# Side-chain preferences of a minibinder against a DUF3846 domain-containing protein

The binder covered a surface of the target, a DUF3846 domain-containing protein, made up of one face of a helix and the neighbouring strands and loops. The 92-residue minibinder met this surface with its helices 1 and 3.

Target sequence: MKLYEVGCIVKDVQPKNGEKISLEEAQALVDGYVELVHLNDDNILLCDEEGLLKHKPINTLATIQARGLGWKGSYLVGSVLFLKDKEF

Starting binder sequence: SLVEKAMDRMDKAAKKVAQSLINAAASGGKAFDAKKVKKQRKDMLKQFKKAKKLLKSKDLTKDERKELRDYVKEFEEKFLPDLDAAIEKLSQ

Here is the predicted structure of the unmutated complex.
Amino acid sequence: MKLYEVGCIVKDVQPKNGEKISLEEAQALVDGYVELVHLNDDNILLCDEEGLLKHKPINTLATIQARGLGWKGSYLVGSVLFLKDKEF
Amino acid sequence: SLVEKAMDRMDKAAKKVAQSLINAAASGGKAFDAKKVKKQRKDMLKQFKKAKKLLKSKDLTKDERKELRDYVKEFEEKFLPDLDAAIEKLSQ
Repeated sequence: MKLYEVGCIVKDVQPKNGEKISLEEAQALVDGYVELVHLNDDNILLCDEEGLLKHKPINTLATIQARGLGWKGSYLVGSVLFLKDKEF
Repeated sequence: SLVEKAMDRMDKAAKKVAQSLINAAASGGKAFDAKKVKKQRKDMLKQFKKAKKLLKSKDLTKDERKELRDYVKEFEEKFLPDLDAAIEKLSQ
């Protein structure tokens, strides 16, 4: 699974325990309550549910990646975790 | 329709640039190929100019014109600036 951070940073991330990331781990990575968005081909993304309200900066590469996976929204903000639906 | 085809060509061209930038970011910038990205961006802008030209055509229905206008606006105001910011960041 890949964490997209603001500033064009992309990191490989692995769950602490097993193959599935916990809600607690996901919330720590996105720094907020998790919103889940379904994408193409069993991909999902996790982001801060309140990222826009918190005025988090636009995540350019996450927005581009999500659109390439079928997302039709405007833009994503803050840290965004990309993974398979089976991994959450 | 002509509008669907124009948007499909735009999406395909934008995806090529996006994938190159994502690959470069995943390598910490090491895989950034400025010549390839410049060409891909140029090809994308060529398709965008065609879409803007189609938007001025008299052959569009009212609904088609609204759909293409919304697409062109989002591309120009949000997608392209986001893409260019990523290019600038990764070219450093």

All structures and effects described here came from computational prediction and assessment of the interface, and none was measured. Each round introduced one or two mutations into the parent, the best design up to that point, and compared the variant with it. Mutated positions always belong to the binder.

## The target helix and its flanking loops

Round 1 changed D to Q at position 82, in helix 3, and the variant was level with the parent in silico. D82 had rested against target T60, and the longer, neutral glutamine also reached target T63. The wider contact brought no evident benefit, so D82 stayed.

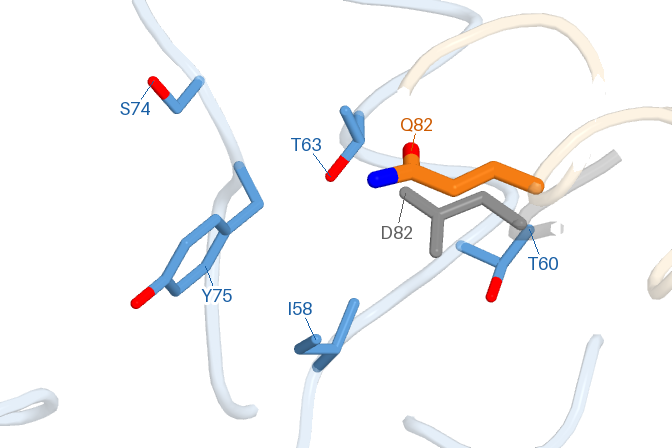
D to Q at position 82 near target I58, T60, T63, S74 and Y75, with the old side chain gray, the new one orange and target residues blue. The close-ups each come from a single predicted structure, whose polar contacts are dashed; the text goes by what most predictions agree on, which may be fewer bonds.

Round 2 combined K to Y at position 15 with K to Q at position 78, producing a far better predicted binder that became the parent. On helix 1, K15 had only grazed target G68, whereas Y15 lay across target I64, Q65 and G68. A broad ring plausibly suited the space that glycine leaves on a helix. On helix 3, position 78 exchanged a hydrogen bond to target S74 for packing against target I58. Binder Q19 also gained a hydrogen bond to target Q65. The share of each mutation could not be separated.

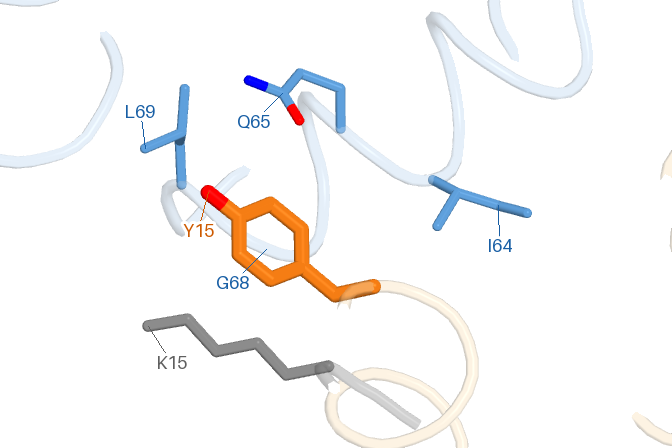
K to Y at position 15, with target I64, Q65, G68 and L69.

In round 3, F to H at position 79 outperformed the parent in silico and was carried forward. From helix 3, F79 had contacted target T60, T63, I64 and R67. Histidine kept only the threonines but added a hydrogen bond to target T60, suggesting that a polar ring matched these hydroxyl-bearing residues better than a hydrophobic one.

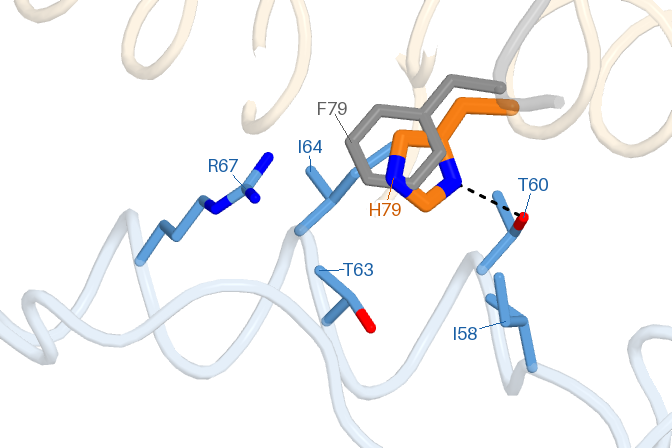
F to H at position 79, with target I58, T60, T63, I64 and R67.

Round 4 paired Y to E at position 15 with L to I at position 83 and gave a poorer predicted binder, which was set aside. E15 still met target G68 but lost target Q65. On helix 3, I83 hardly reached target T60 and I64, where leucine had been seated. Either loss of packing could have been responsible.

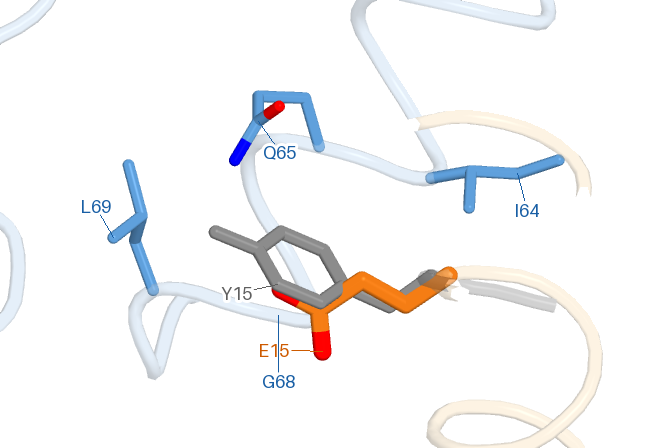
Y to E at position 15, beside target I64, Q65, G68 and L69.

Round 5 repeated D to Q at position 82, which this time underperformed in silico. In this parent, D82 already formed a hydrogen bond to target T60. Glutamine preserved that bond and added others to the backbone of target I58 and T60, so the contacts did not explain the decline. Aspartate was retained.

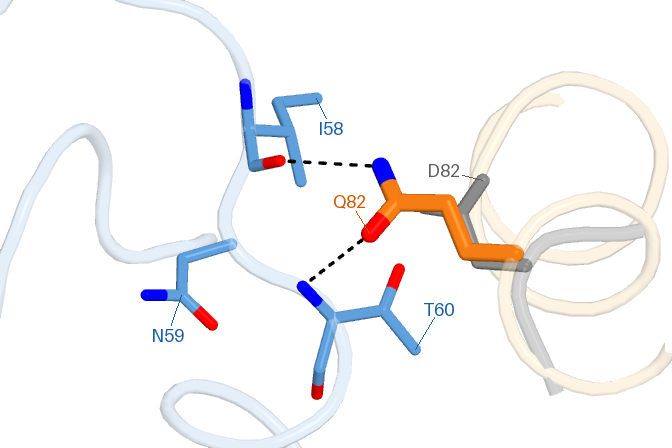
D to Q at position 82, with target I58, N59 and T60.

D to W at position 11, in round 6, yielded a poorer predicted binder and was dropped. D11, on helix 1, had lain against target R67, and tryptophan extended that contact to target I64. Further along, however, binder L21, I22 and A25 lost contact with target L61, Q65 and V10, respectively. The bulky ring may have unseated the helix, and removing a negative charge beside arginine may also have mattered.

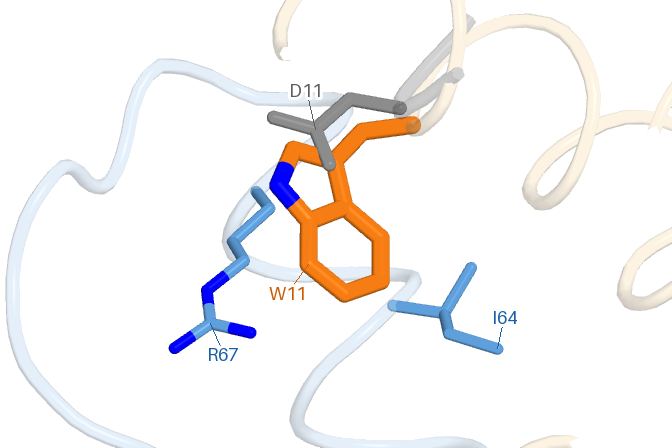
D to W at position 11, with target I64 and R67.

## The junction of the target's strands and helix

Round 7 introduced I to F at position 22 and E to D at position 74, and the variant underperformed by a wide margin in silico. I22, on helix 1, had bridged target Y4 and V10 in the strands and target L61 and Q65 in the helix. Phenylalanine met only target K2 and V10. On helix 3, the shorter D74 lost the salt bridge to target R67 and most of the contact with target Y75. Both changes may have contributed, and neither was kept.

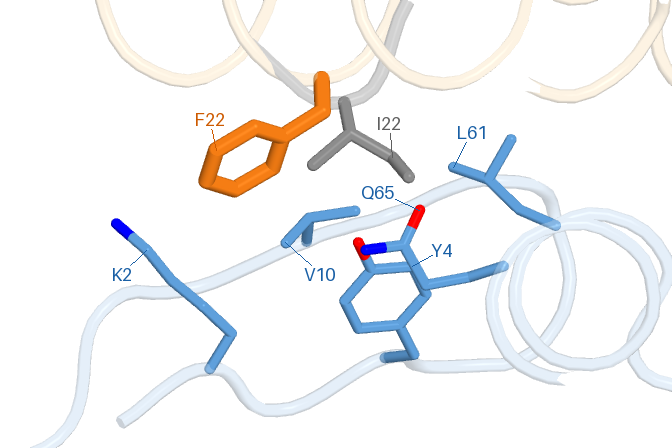
I to F at position 22, among target K2, Y4, V10, L61 and Q65.

A far poorer predicted binder came from round 8, which combined A to Y at position 14 with I to V at position 22. A14, on helix 1, had sat against target I64, and tyrosine spread onto target R67 and G68 as well. The smaller V22 lost target V10. The binder shifted on the target, separating binder A18 from target I64 and binder Y15 from target Q65. Crowding at position 14 was a plausible but unisolated cause. The parent stood.

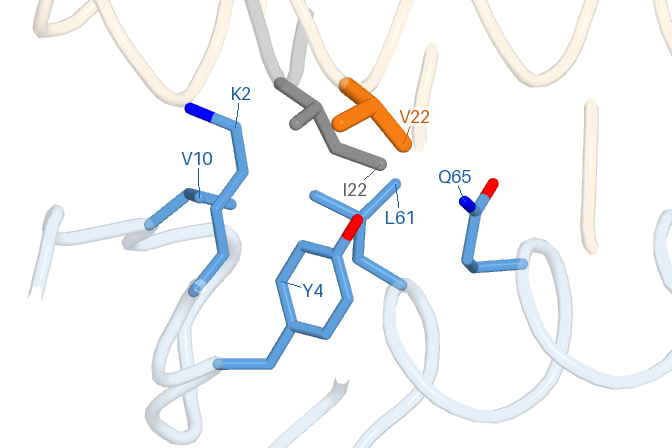
I to V at position 22, among target K2, Y4, V10, L61 and Q65.

## Polar side chains along the target helix

In round 9, H to Q at position 79 underperformed in silico, and histidine remained. Glutamine touched target T60 and I64 but lacked the hydrogen bond to target T60 and the packing against target T63. Polarity alone appeared insufficient, perhaps because a flexible chain placed its polar group less precisely than a ring.

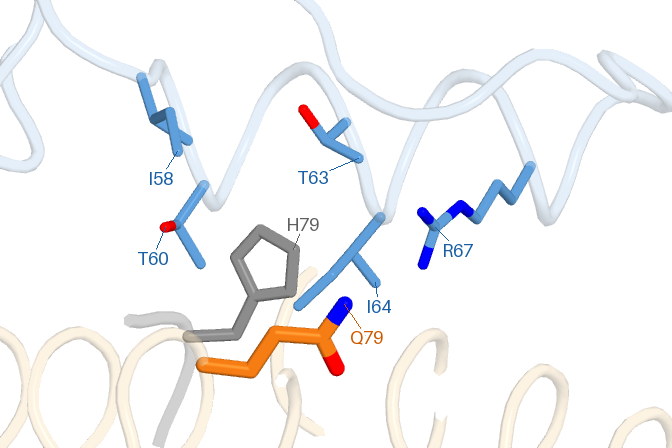
H to Q at position 79, with target I58, T60, T63, I64 and R67.

Round 10 changed Q to S at position 19, in helix 1, leaving predicted binding about the same and the parent in place. Q19 had formed a hydrogen bond to target Q65, which the short serine scarcely reached. That bond seemed to contribute little, as is common where water can substitute for a polar partner.

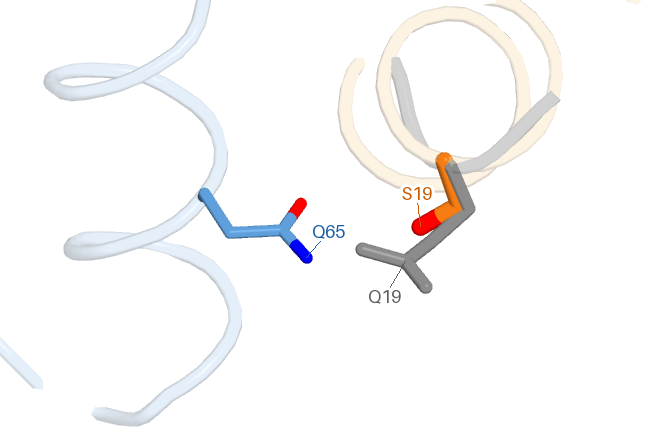
Q to S at position 19, beside target Q65.

With D to H at position 11 and E to N at position 74, the round 11 variant greatly underperformed in silico and was discarded. H11 kept the contact with target R67, reached target I64 and formed a hydrogen bond to the backbone of target G68. N74 lost the salt bridge to target R67 and only brushed target I58 and Y75. Removing both acidic groups near the arginine may have outweighed the new contacts.

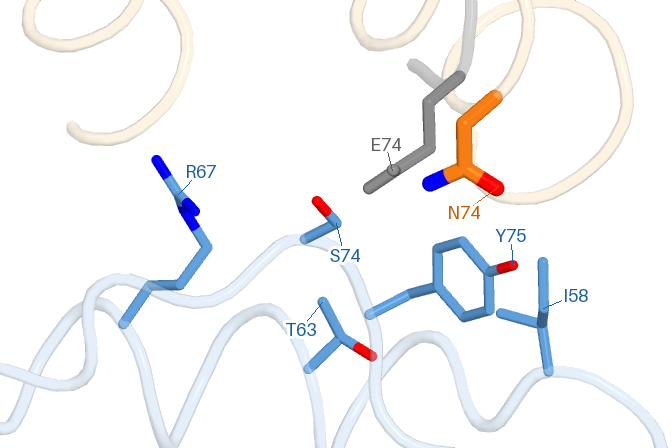
E to N at position 74, with target I58, T63, R67, S74 and Y75.

## The strand side of the interface

Round 12 tested A to V at position 25 with L to Y at position 83, and the pair roughly matched the parent in silico. On helix 1, valine added target I9 to alanine's contact with target V10. Y83 kept target T60 but traded target I64 for L61. The mutations may have been individually neutral or may have offset each other, and neither was adopted.

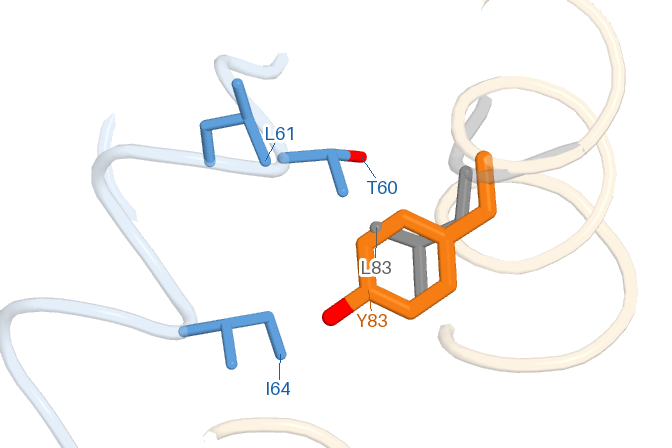
L to Y at position 83, with target T60, L61 and I64.

In round 13, A to I at position 25 made a better predicted binder, which became the parent. Alanine had touched only target V10, while isoleucine covered target C8 too. The larger aliphatic group probably filled this nonpolar strand surface more completely, although binder L21 lost its contact with target L61.

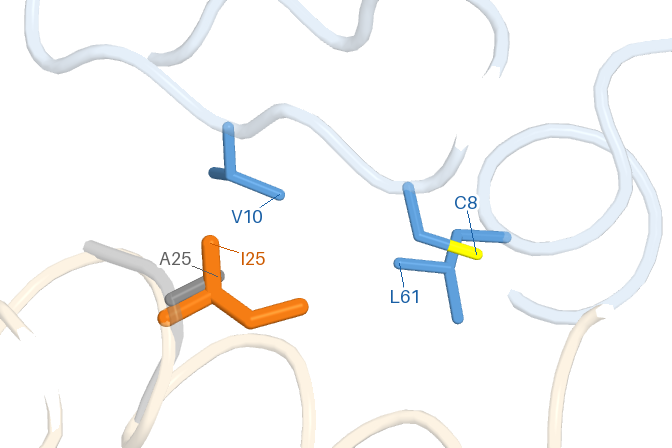
A to I at position 25, with target C8, V10 and L61.

## Both ends of the target helix and the adjacent loop

Round 14 combined Q to Y at position 19 with H to F at position 79; the variant underperformed in silico and was not kept. Y19 gave up the hydrogen bond to target Q65. F79 regained target I64 and R67 but could not form the hydrogen bond to target T60. Rounds 3 and 10 pointed to position 79 as the likelier cause, without excluding a cost from tyrosine.

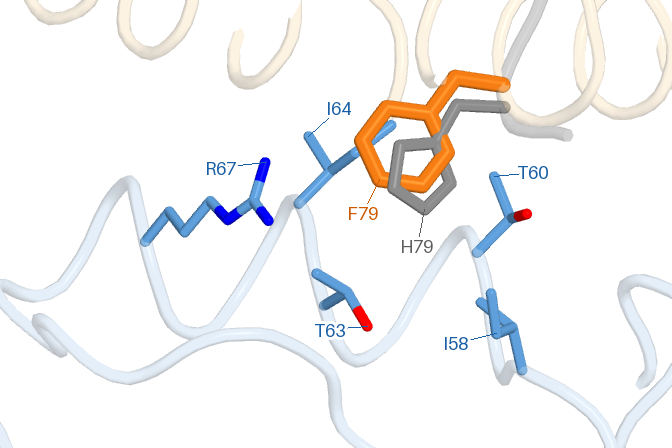
H to F at position 79, with target I58, T60, T63, I64 and R67.

I to A at position 25 and H to N at position 79 gave a far poorer predicted binder in round 15, leaving the parent unchanged. Where I25 had covered target C8 and V10, alanine made no consistent contact. N79 preserved the hydrogen bond to target T60 but lost target T63. Reversing round 13 probably explained part of the decline, and loss of the histidine ring may have added to it.

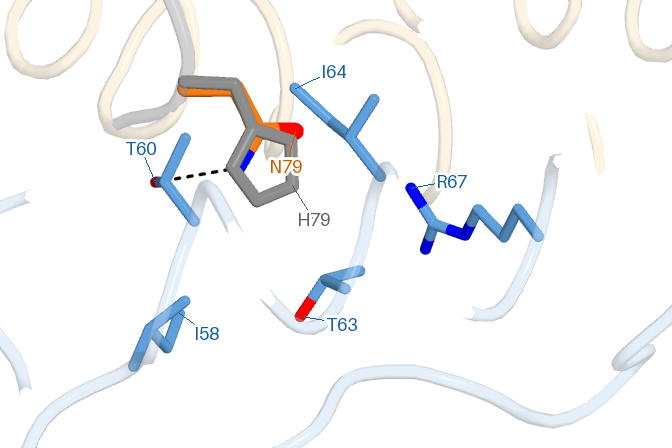
H to N at position 79, with target I58, T60, T63, I64 and R67.

Round 16 brought D to H at position 11 and Y to R at position 15, which together underperformed heavily in silico and were dropped. In this parent, D11 formed a salt bridge with target R67, and histidine kept only the packing. R15 formed hydrogen bonds to target Q65 and the backbone of target G68, but lost tyrosine's packing against target Q65 and L69. The new bonds apparently did not compensate for the combined loss of charge pairing and aromatic surface.

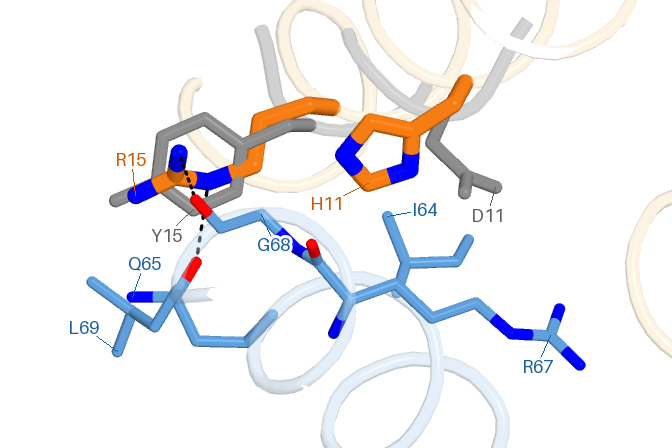
Y to R at position 15 and D to H at position 11, with target I64, Q65, R67, G68 and L69.

In round 17, E to S at position 74 made no appreciable difference to predicted binding, and E74 stayed. Glutamate had leaned on target Y75, whereas serine had no persistent target contact. In this parent, binder D11 held the salt bridge to target R67 in place of E74, which may explain why the glutamate was dispensable.

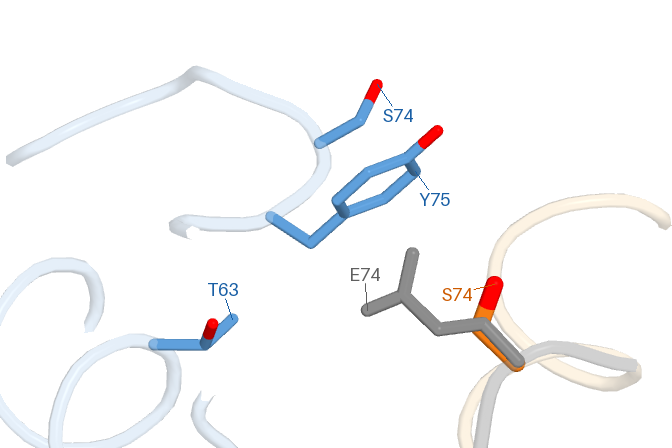
E to S at position 74, with target T63, S74 and Y75.

## The interface as a whole

The best design was the round 13 variant, a far better predicted binder than the start, with a confidently modelled interface. It carried K to Y at position 15, A to I at position 25, K to Q at position 78 and F to H at position 79.

Final binder sequence: SLVEKAMDRMDKAAYKVAQSLINAIASGGKAFDAKKVKKQRKDMLKQFKKAKKLLKSKDLTKDERKELRDYVKEFEEQHLPDLDAAIEKLSQ

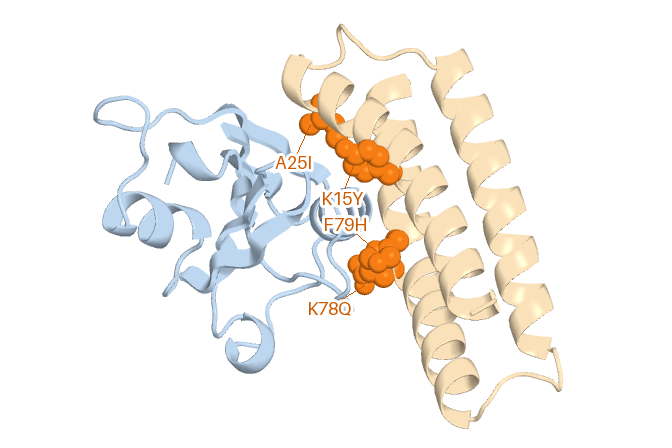
The final complex, with the target pale blue, the binder pale orange and side chains that differ from the start as orange spheres.

On binder helix 1, the predictions favored close packing: isoleucine at position 25 over target C8 and V10, isoleucine at 22 between the target's strands and helix, tyrosine at 15 over target Q65, G68 and L69, and a small residue at 14 against target I64. Only the first of these was isolated by a single mutation. An acidic partner for target R67, at binder position 11 or 74, also appeared favorable.

On helix 3, the clearest predicted preference was for histidine at position 79, which combined a hydrogen bond to target T60 with packing against target T63. Alongside it, aspartate was favored over glutamine at position 82. Binder Q78 and L83 covered target I58 and I64, respectively, though neither was varied alone, and positions 19 and 74 each tolerated serine. The predictions argued against large aromatic residues at position 11 and, less certainly, at 14 and 22, against charged residues at 15, and against removing both acidic side chains near target R67.